Biochemist: The target is the YjbR protein, with this sequence: MPANDQATSPSEGSGGDAAGYTPRDLYDELLDDLLYDPAIGRATMMGYPCVRLAGRFLASYDHKAACLVVKLPRERVTELVETGTGDPFAPAGKVFREWVAIATLDRELWSTVLAEAVAFARQSLGHEQ

The starting binder is: GEEERDDIGRLVRFLIMDVIDDPSDETVRESGRRLAKLAPRMSPEALERLKQYLEKNGMNRLLRALEALIAAQ

Structural biologist: All the structures and binding effects we discuss are predicted, and none is measured.

Biochemist: What happens with D7→I and D18→L together, in the binder's first helix?

Structural biologist: Predicted binding is reduced. Binder D7 rests against target P91 and A92 and hydrogen-bonds to the A92 backbone, which an isoleucine side chain cannot do. I7 finds no lasting contact, while L18 keeps target F96 and adds K94. The binder shifts, and its R10 loses a salt bridge to target D62. Either change could be responsible, and the starting design remains the current lead.

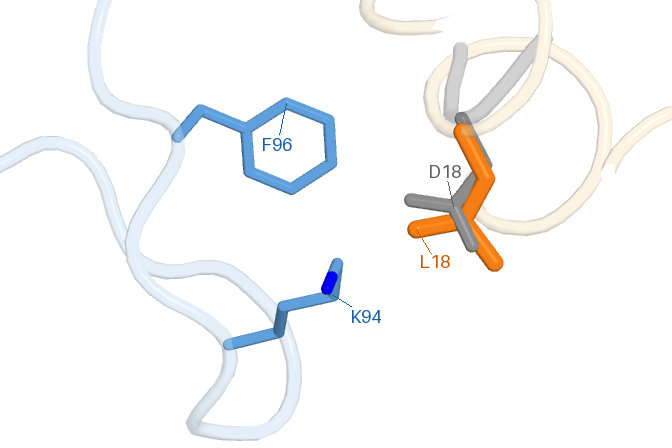
Binder D18→L near target K94 and F96, with the old binder overlaid on the new pose, the old side chain gray, the new one orange and target residues blue. Dashes in these pictures mark polar contacts in a single prediction; some don't hold up in repeat predictions, and the text doesn't count them.

Biochemist: And D6→E, in the same helix?

Structural biologist: Predicted binding is essentially unchanged. Both acids form a salt bridge with target K64, whose flexible side chain probably accommodates the extra length.

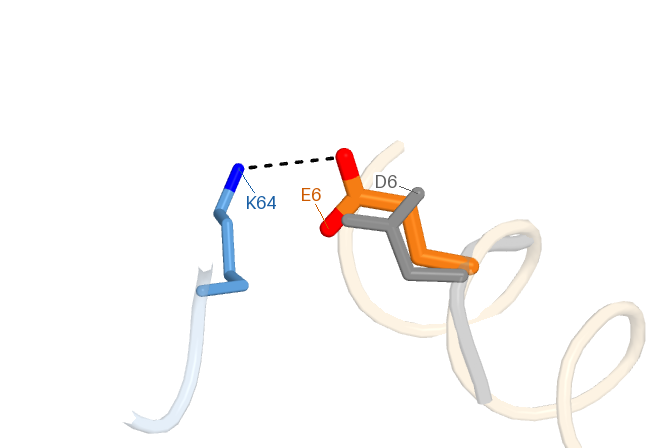
Binder D6→E beside target K64.

Biochemist: What about D21→F, toward that helix's far end?

Structural biologist: Predicted binding is greatly reduced. Binder D21 pairs with target K71, hydrogen-bonds to the F57 backbone, and holds R56 through packing and a backbone hydrogen bond. The mutant has no reliable placement, plausibly because phenylalanine offers neither the charge nor the hydrogen-bonding side chain.

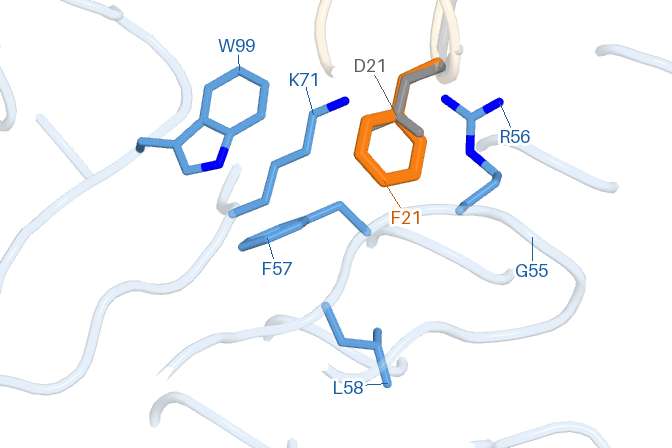
Binder D21→F overlaid on the earlier pose, near target R56, F57 and K71.

Biochemist: How does D18→N fare?

Structural biologist: It sharply reduces predicted binding. Binder D18 lies against target F96, whereas the asparagine mutant cannot be placed with confidence. The side chains are similar in size, so charge may matter, but that contact doesn't explain a loss larger than in the mutant containing L18.

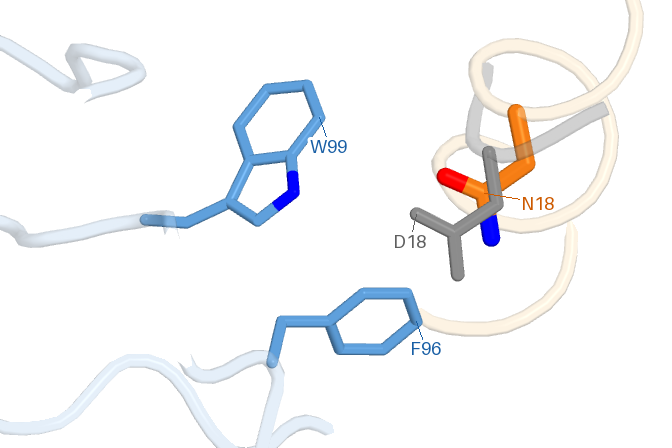
Binder D18→N with target F96 and W99.

Biochemist: Suppose we combine E2→F and L15→Y in helix 1?

Structural biologist: Predicted binding is reduced. Binder E2 has no regular partner on the target, while L15 touches target F96. A bulkier tyrosine might fit poorly there, but the mutant's pose is uncertain and the changes cannot be separated.

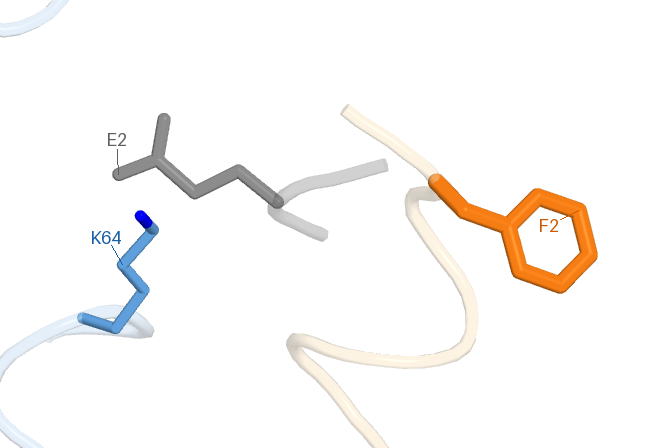
Binder E2→F overlaid on the earlier pose, with target K64.

Biochemist: And M17→R with D21→E, also in helix 1?

Structural biologist: Predicted binding is greatly reduced, and no dependable pose emerges. Binder M17 normally nestles among target M45, F57 and W99, a hydrophobic setting that probably suits a charged arginine poorly. Lengthening D21 could also disturb its polar contacts, so neither change alone takes the blame.

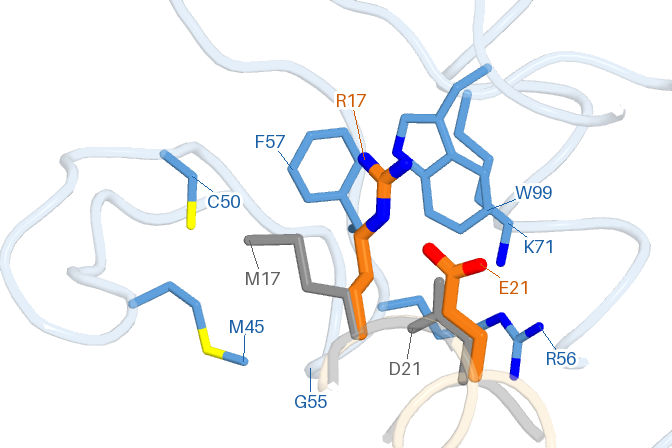
Binder M17→R and D21→E overlaid on the earlier pose, near target M45, F57, K71 and W99.

Biochemist: What if D6→E is paired with L11→A in that helix?

Structural biologist: Predicted binding is greatly improved, and this mutant becomes the current lead. Binder L11 touches target P91, A92, K94 and F96, while alanine keeps only P91. E6 lies against target K64 without the salt bridge. Binder I20 and D21 gain packing against target F57 as F14 loses it, and binder L50 leaves target M46.

Since D6→E alone makes little difference, the alanine is the likely cause. A small side chain may let the helix settle better against this target loop, even though it touches less.

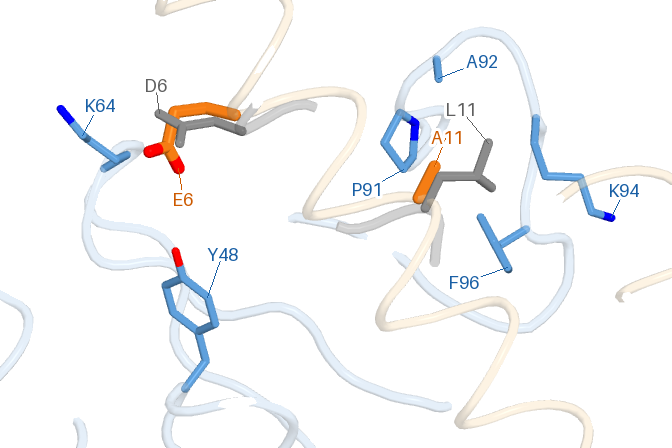
Binder L11→A and D6→E with target K64, P91, A92, K94 and F96.

Biochemist: Carrying both forward, what does D7→Q do?

Structural biologist: It leaves predicted binding about unchanged. Glutamine preserves the contact with target P91 and the hydrogen bond to the A92 backbone, and adds packing against A92. Other contacts come and go. Hydrogen bonding may count for more than charge here, and the current lead keeps D7.

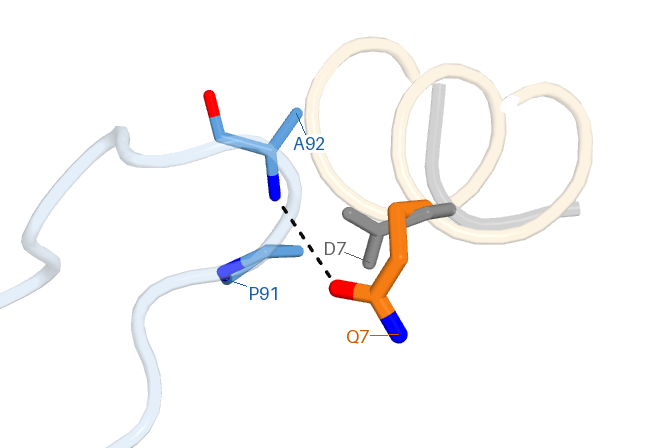
Binder D7→Q beside target P91 and A92.

Biochemist: How about D18→Q together with D21→E?

Structural biologist: Predicted binding is strongly reduced. Q18 retains target F96 and adds W99. E21 keeps the salt bridge to target K71 and the hydrogen bond to F57, but loses the backbone hydrogen bond to R56 and packing against F57. Binder L15, I16 and I20 lose contacts too. This stretch may need short acids, though the changes' separate effects are unknown.

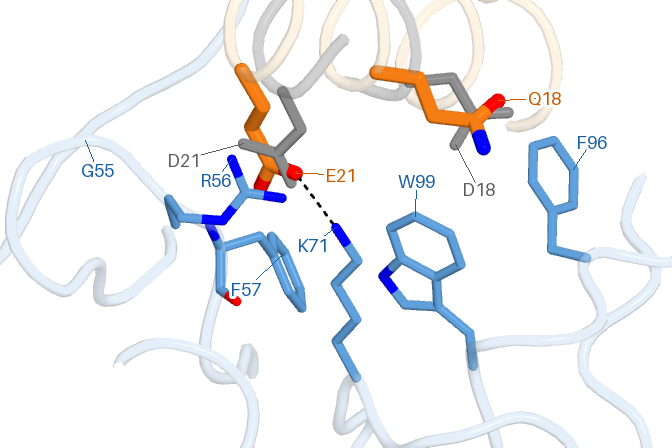
Binder D18→Q and D21→E among target R56, F57, K71, F96 and W99.

Biochemist: What comes of I20→V in helix 1 plus L38→F in helix 2?

Structural biologist: Predicted binding is roughly unchanged, so neither is kept. The smaller valine holds on to target F57 but lets go of M45. F38 rests against target A92, which leucine only grazes. Both changes may be tolerated, or their effects may cancel.

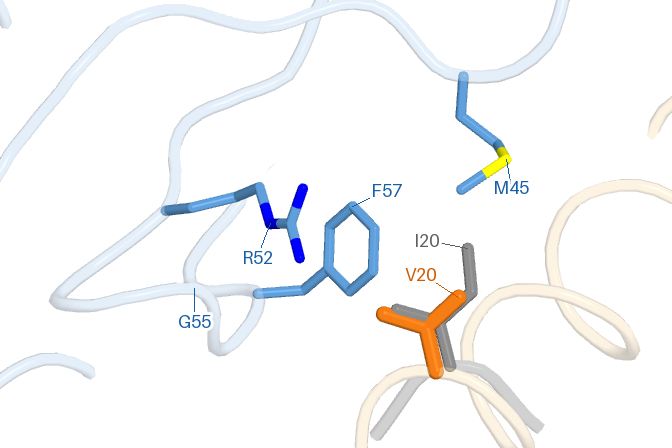
Binder I20→V near target M45 and F57.

Biochemist: And R34→V, in helix 2?

Structural biologist: Here predicted binding is reduced. Valine contacts target K94, as arginine does, but binder I20 and D21 lose their packing against target F57. Removing a positive charge beside a lysine might seem helpful, yet a short, branched, nonpolar residue may suit neither that neighbor nor the helix.

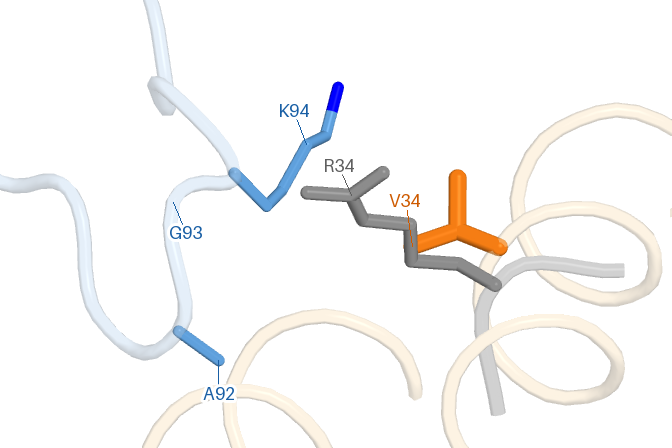
Binder R34→V with target A92, G93 and K94.

Biochemist: What does Y53→R do in helix 3?

Structural biologist: It greatly reduces predicted binding. The tyrosine lies against target M45 and M46, whereas arginine reaches only M46, and binder D18 also loses target F96. Methionines pack well against aromatic rings, which probably makes a charged chain a poor substitute.

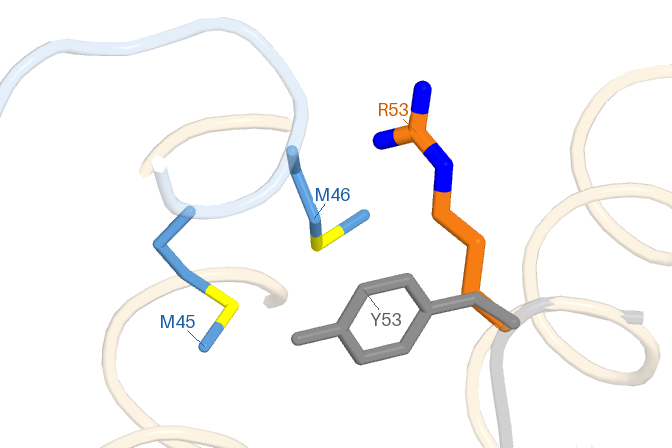
Binder Y53→R beside target M45 and M46.

Biochemist: Back in helix 1, what about E6→W with A11→M?

Structural biologist: Predicted binding is greatly reduced. In the current lead, E6 touches target K64 and A11 touches target P91, but the mutant's placement is unresolved. That fits a need for something small at position 11, although the bulky tryptophan could also be responsible.

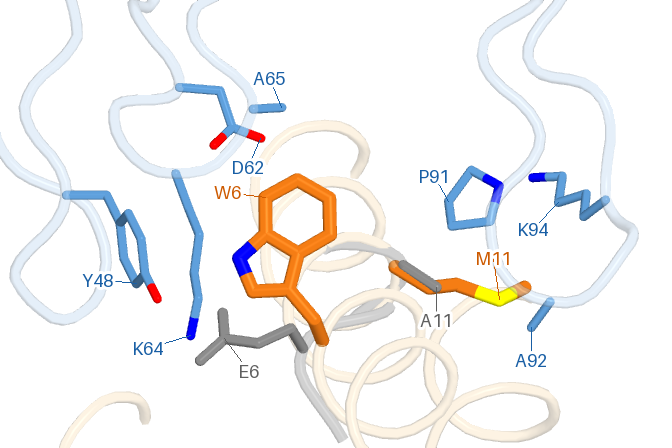
Binder E6→W and A11→M with target K64, P91, A92 and K94.

Biochemist: And F14→N, midway along that helix?

Structural biologist: Predicted binding is again sharply reduced. Binder F14 sits among target V69, F89, F96 and W99. A small polar amide presumably cannot fill that hydrophobic pocket, and the mutant has no trustworthy pose.

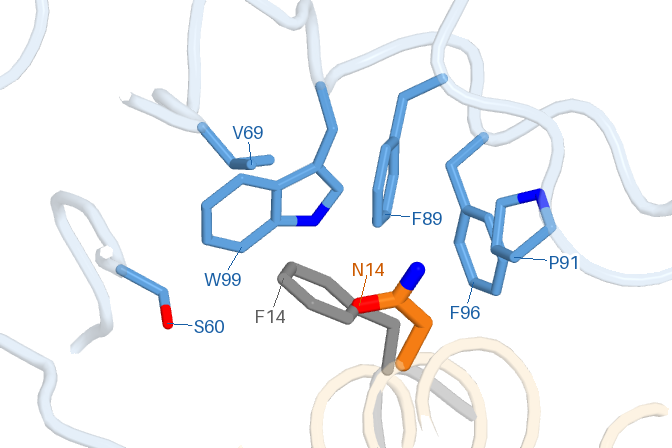
Binder F14→N overlaid on the earlier pose, among target V69, F89, F96 and W99.

Biochemist: How does the neighboring change R13→F turn out?

Structural biologist: Predicted binding is greatly reduced. Phenylalanine keeps arginine's contacts with target M45 and Y48 and adds C50 and F57. Other contacts appear too, but binder R10, L15 and I20 lose target P91, K94 and F57, respectively. The ring may disturb how the helix sits, or the positive charge may matter. Extra local packing is no guarantee of a gain.

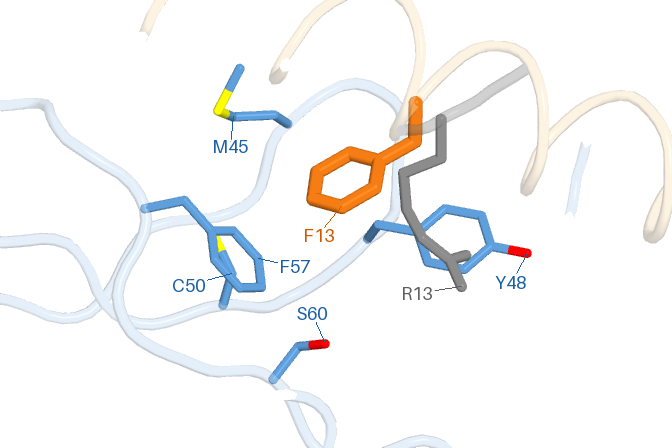
Binder R13→F with target M45, Y48, C50 and F57.

Biochemist: What happens with R34→D in helix 2?

Structural biologist: Predicted binding is improved, making this the current lead. Aspartate stays against target K94 and adds a salt bridge to it. Elsewhere, binder D18 gains a salt bridge to target K71 and a hydrogen bond to W99, and binder I16 reaches target M46. Given the valine result, the benefit probably comes from supplying an opposite charge, beyond just removing a like one.

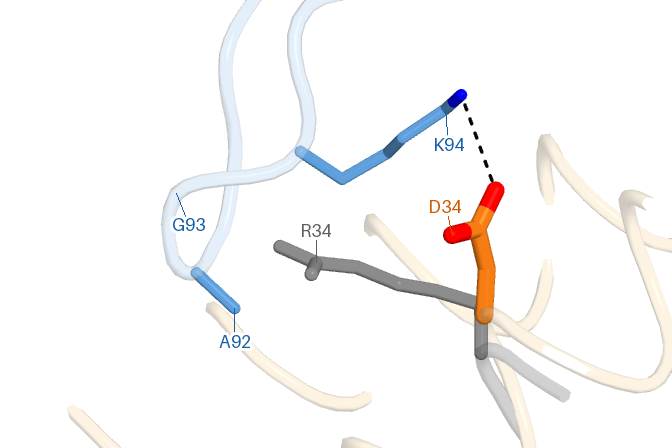
Binder R34→D with target A92, G93 and K94.

Biochemist: With D34 in place, what about R13→K?

Structural biologist: Predicted binding is effectively unchanged, and R13 stays. In the current lead, arginine touches target M45, M46 and Y48 and forms a salt bridge with D62. Lysine retains only M46 and Y48, so that bridge seems dispensable. Considering the phenylalanine mutant too, a flexible, positive side chain appears to suit this position.

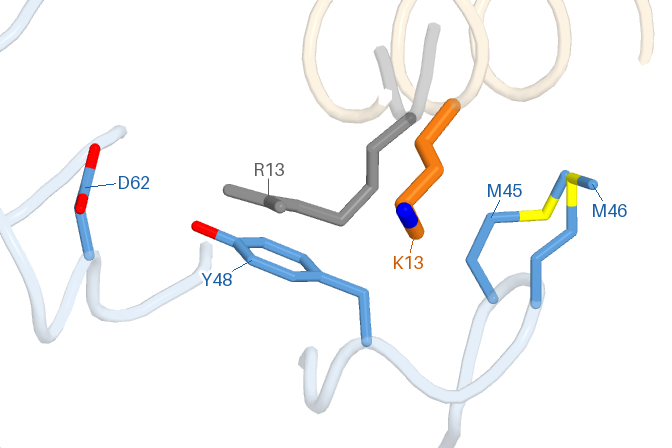
Binder R13→K near target M45, M46, Y48 and D62.

Biochemist: And M17→F?

Structural biologist: That reduces predicted binding. The ring keeps target M45 and F57 but loses W99, while binder I16 and I20 both lose target M45. Flexible methionine probably follows this surface better than a rigid ring does.

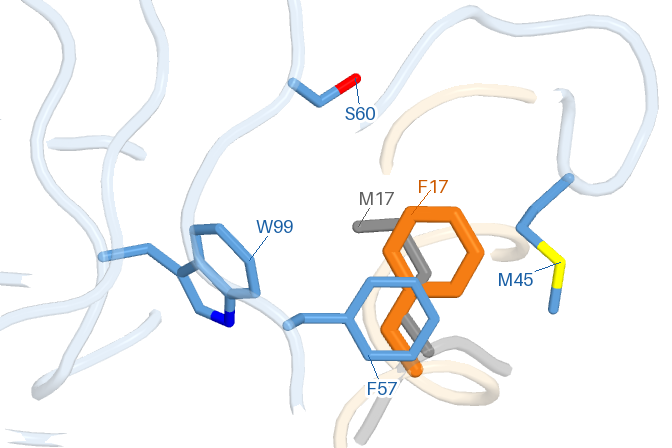
Binder M17→F among target M45, F57 and W99.

Biochemist: Which design ranks best overall?

Structural biologist: The one carrying D6→E, L11→A and R34→D, whose predicted binding is greatly improved over the start and whose interface is confidently modelled. Its sequence is: GEEEREDIGRAVRFLIMDVIDDPSDETVRESGRDLAKLAPRMSPEALERLKQYLEKNGMNRLLRALEALIAAQ

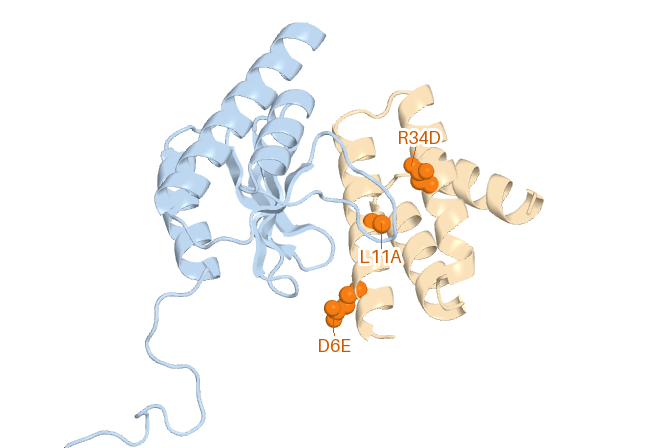
The whole final complex, with the target pale blue, the binder pale orange and the side chains that differ from the start as orange spheres.

Biochemist: So what does this target want from a binder?

Structural biologist: The predictions favor an interface carried mainly by helix 1. At its hydrophobic center, binder F14 provides an aromatic ring for target V69, F89, F96 and W99, and binder M17 a flexible chain for target M45, F57 and W99. From helix 3, aromatic Y53 covers target M45 and M46.

Around that center, they favor aspartates at binder positions 18 and 21, facing target K71, and at 34, facing target K94. Beside target P91 and A92, binder position 11 does best small, and position 7 seems to need a hydrogen-bonding side chain. Position 6 accepts either acid, and position 13 arginine or lysine.

They argue against bulk at binder position 11, phenylalanine at 13, 17 or 21, valine at 34, strongly polar replacements in the hydrophobic center or at 53, and even conservative departures from the aspartate pair at 18 and 21.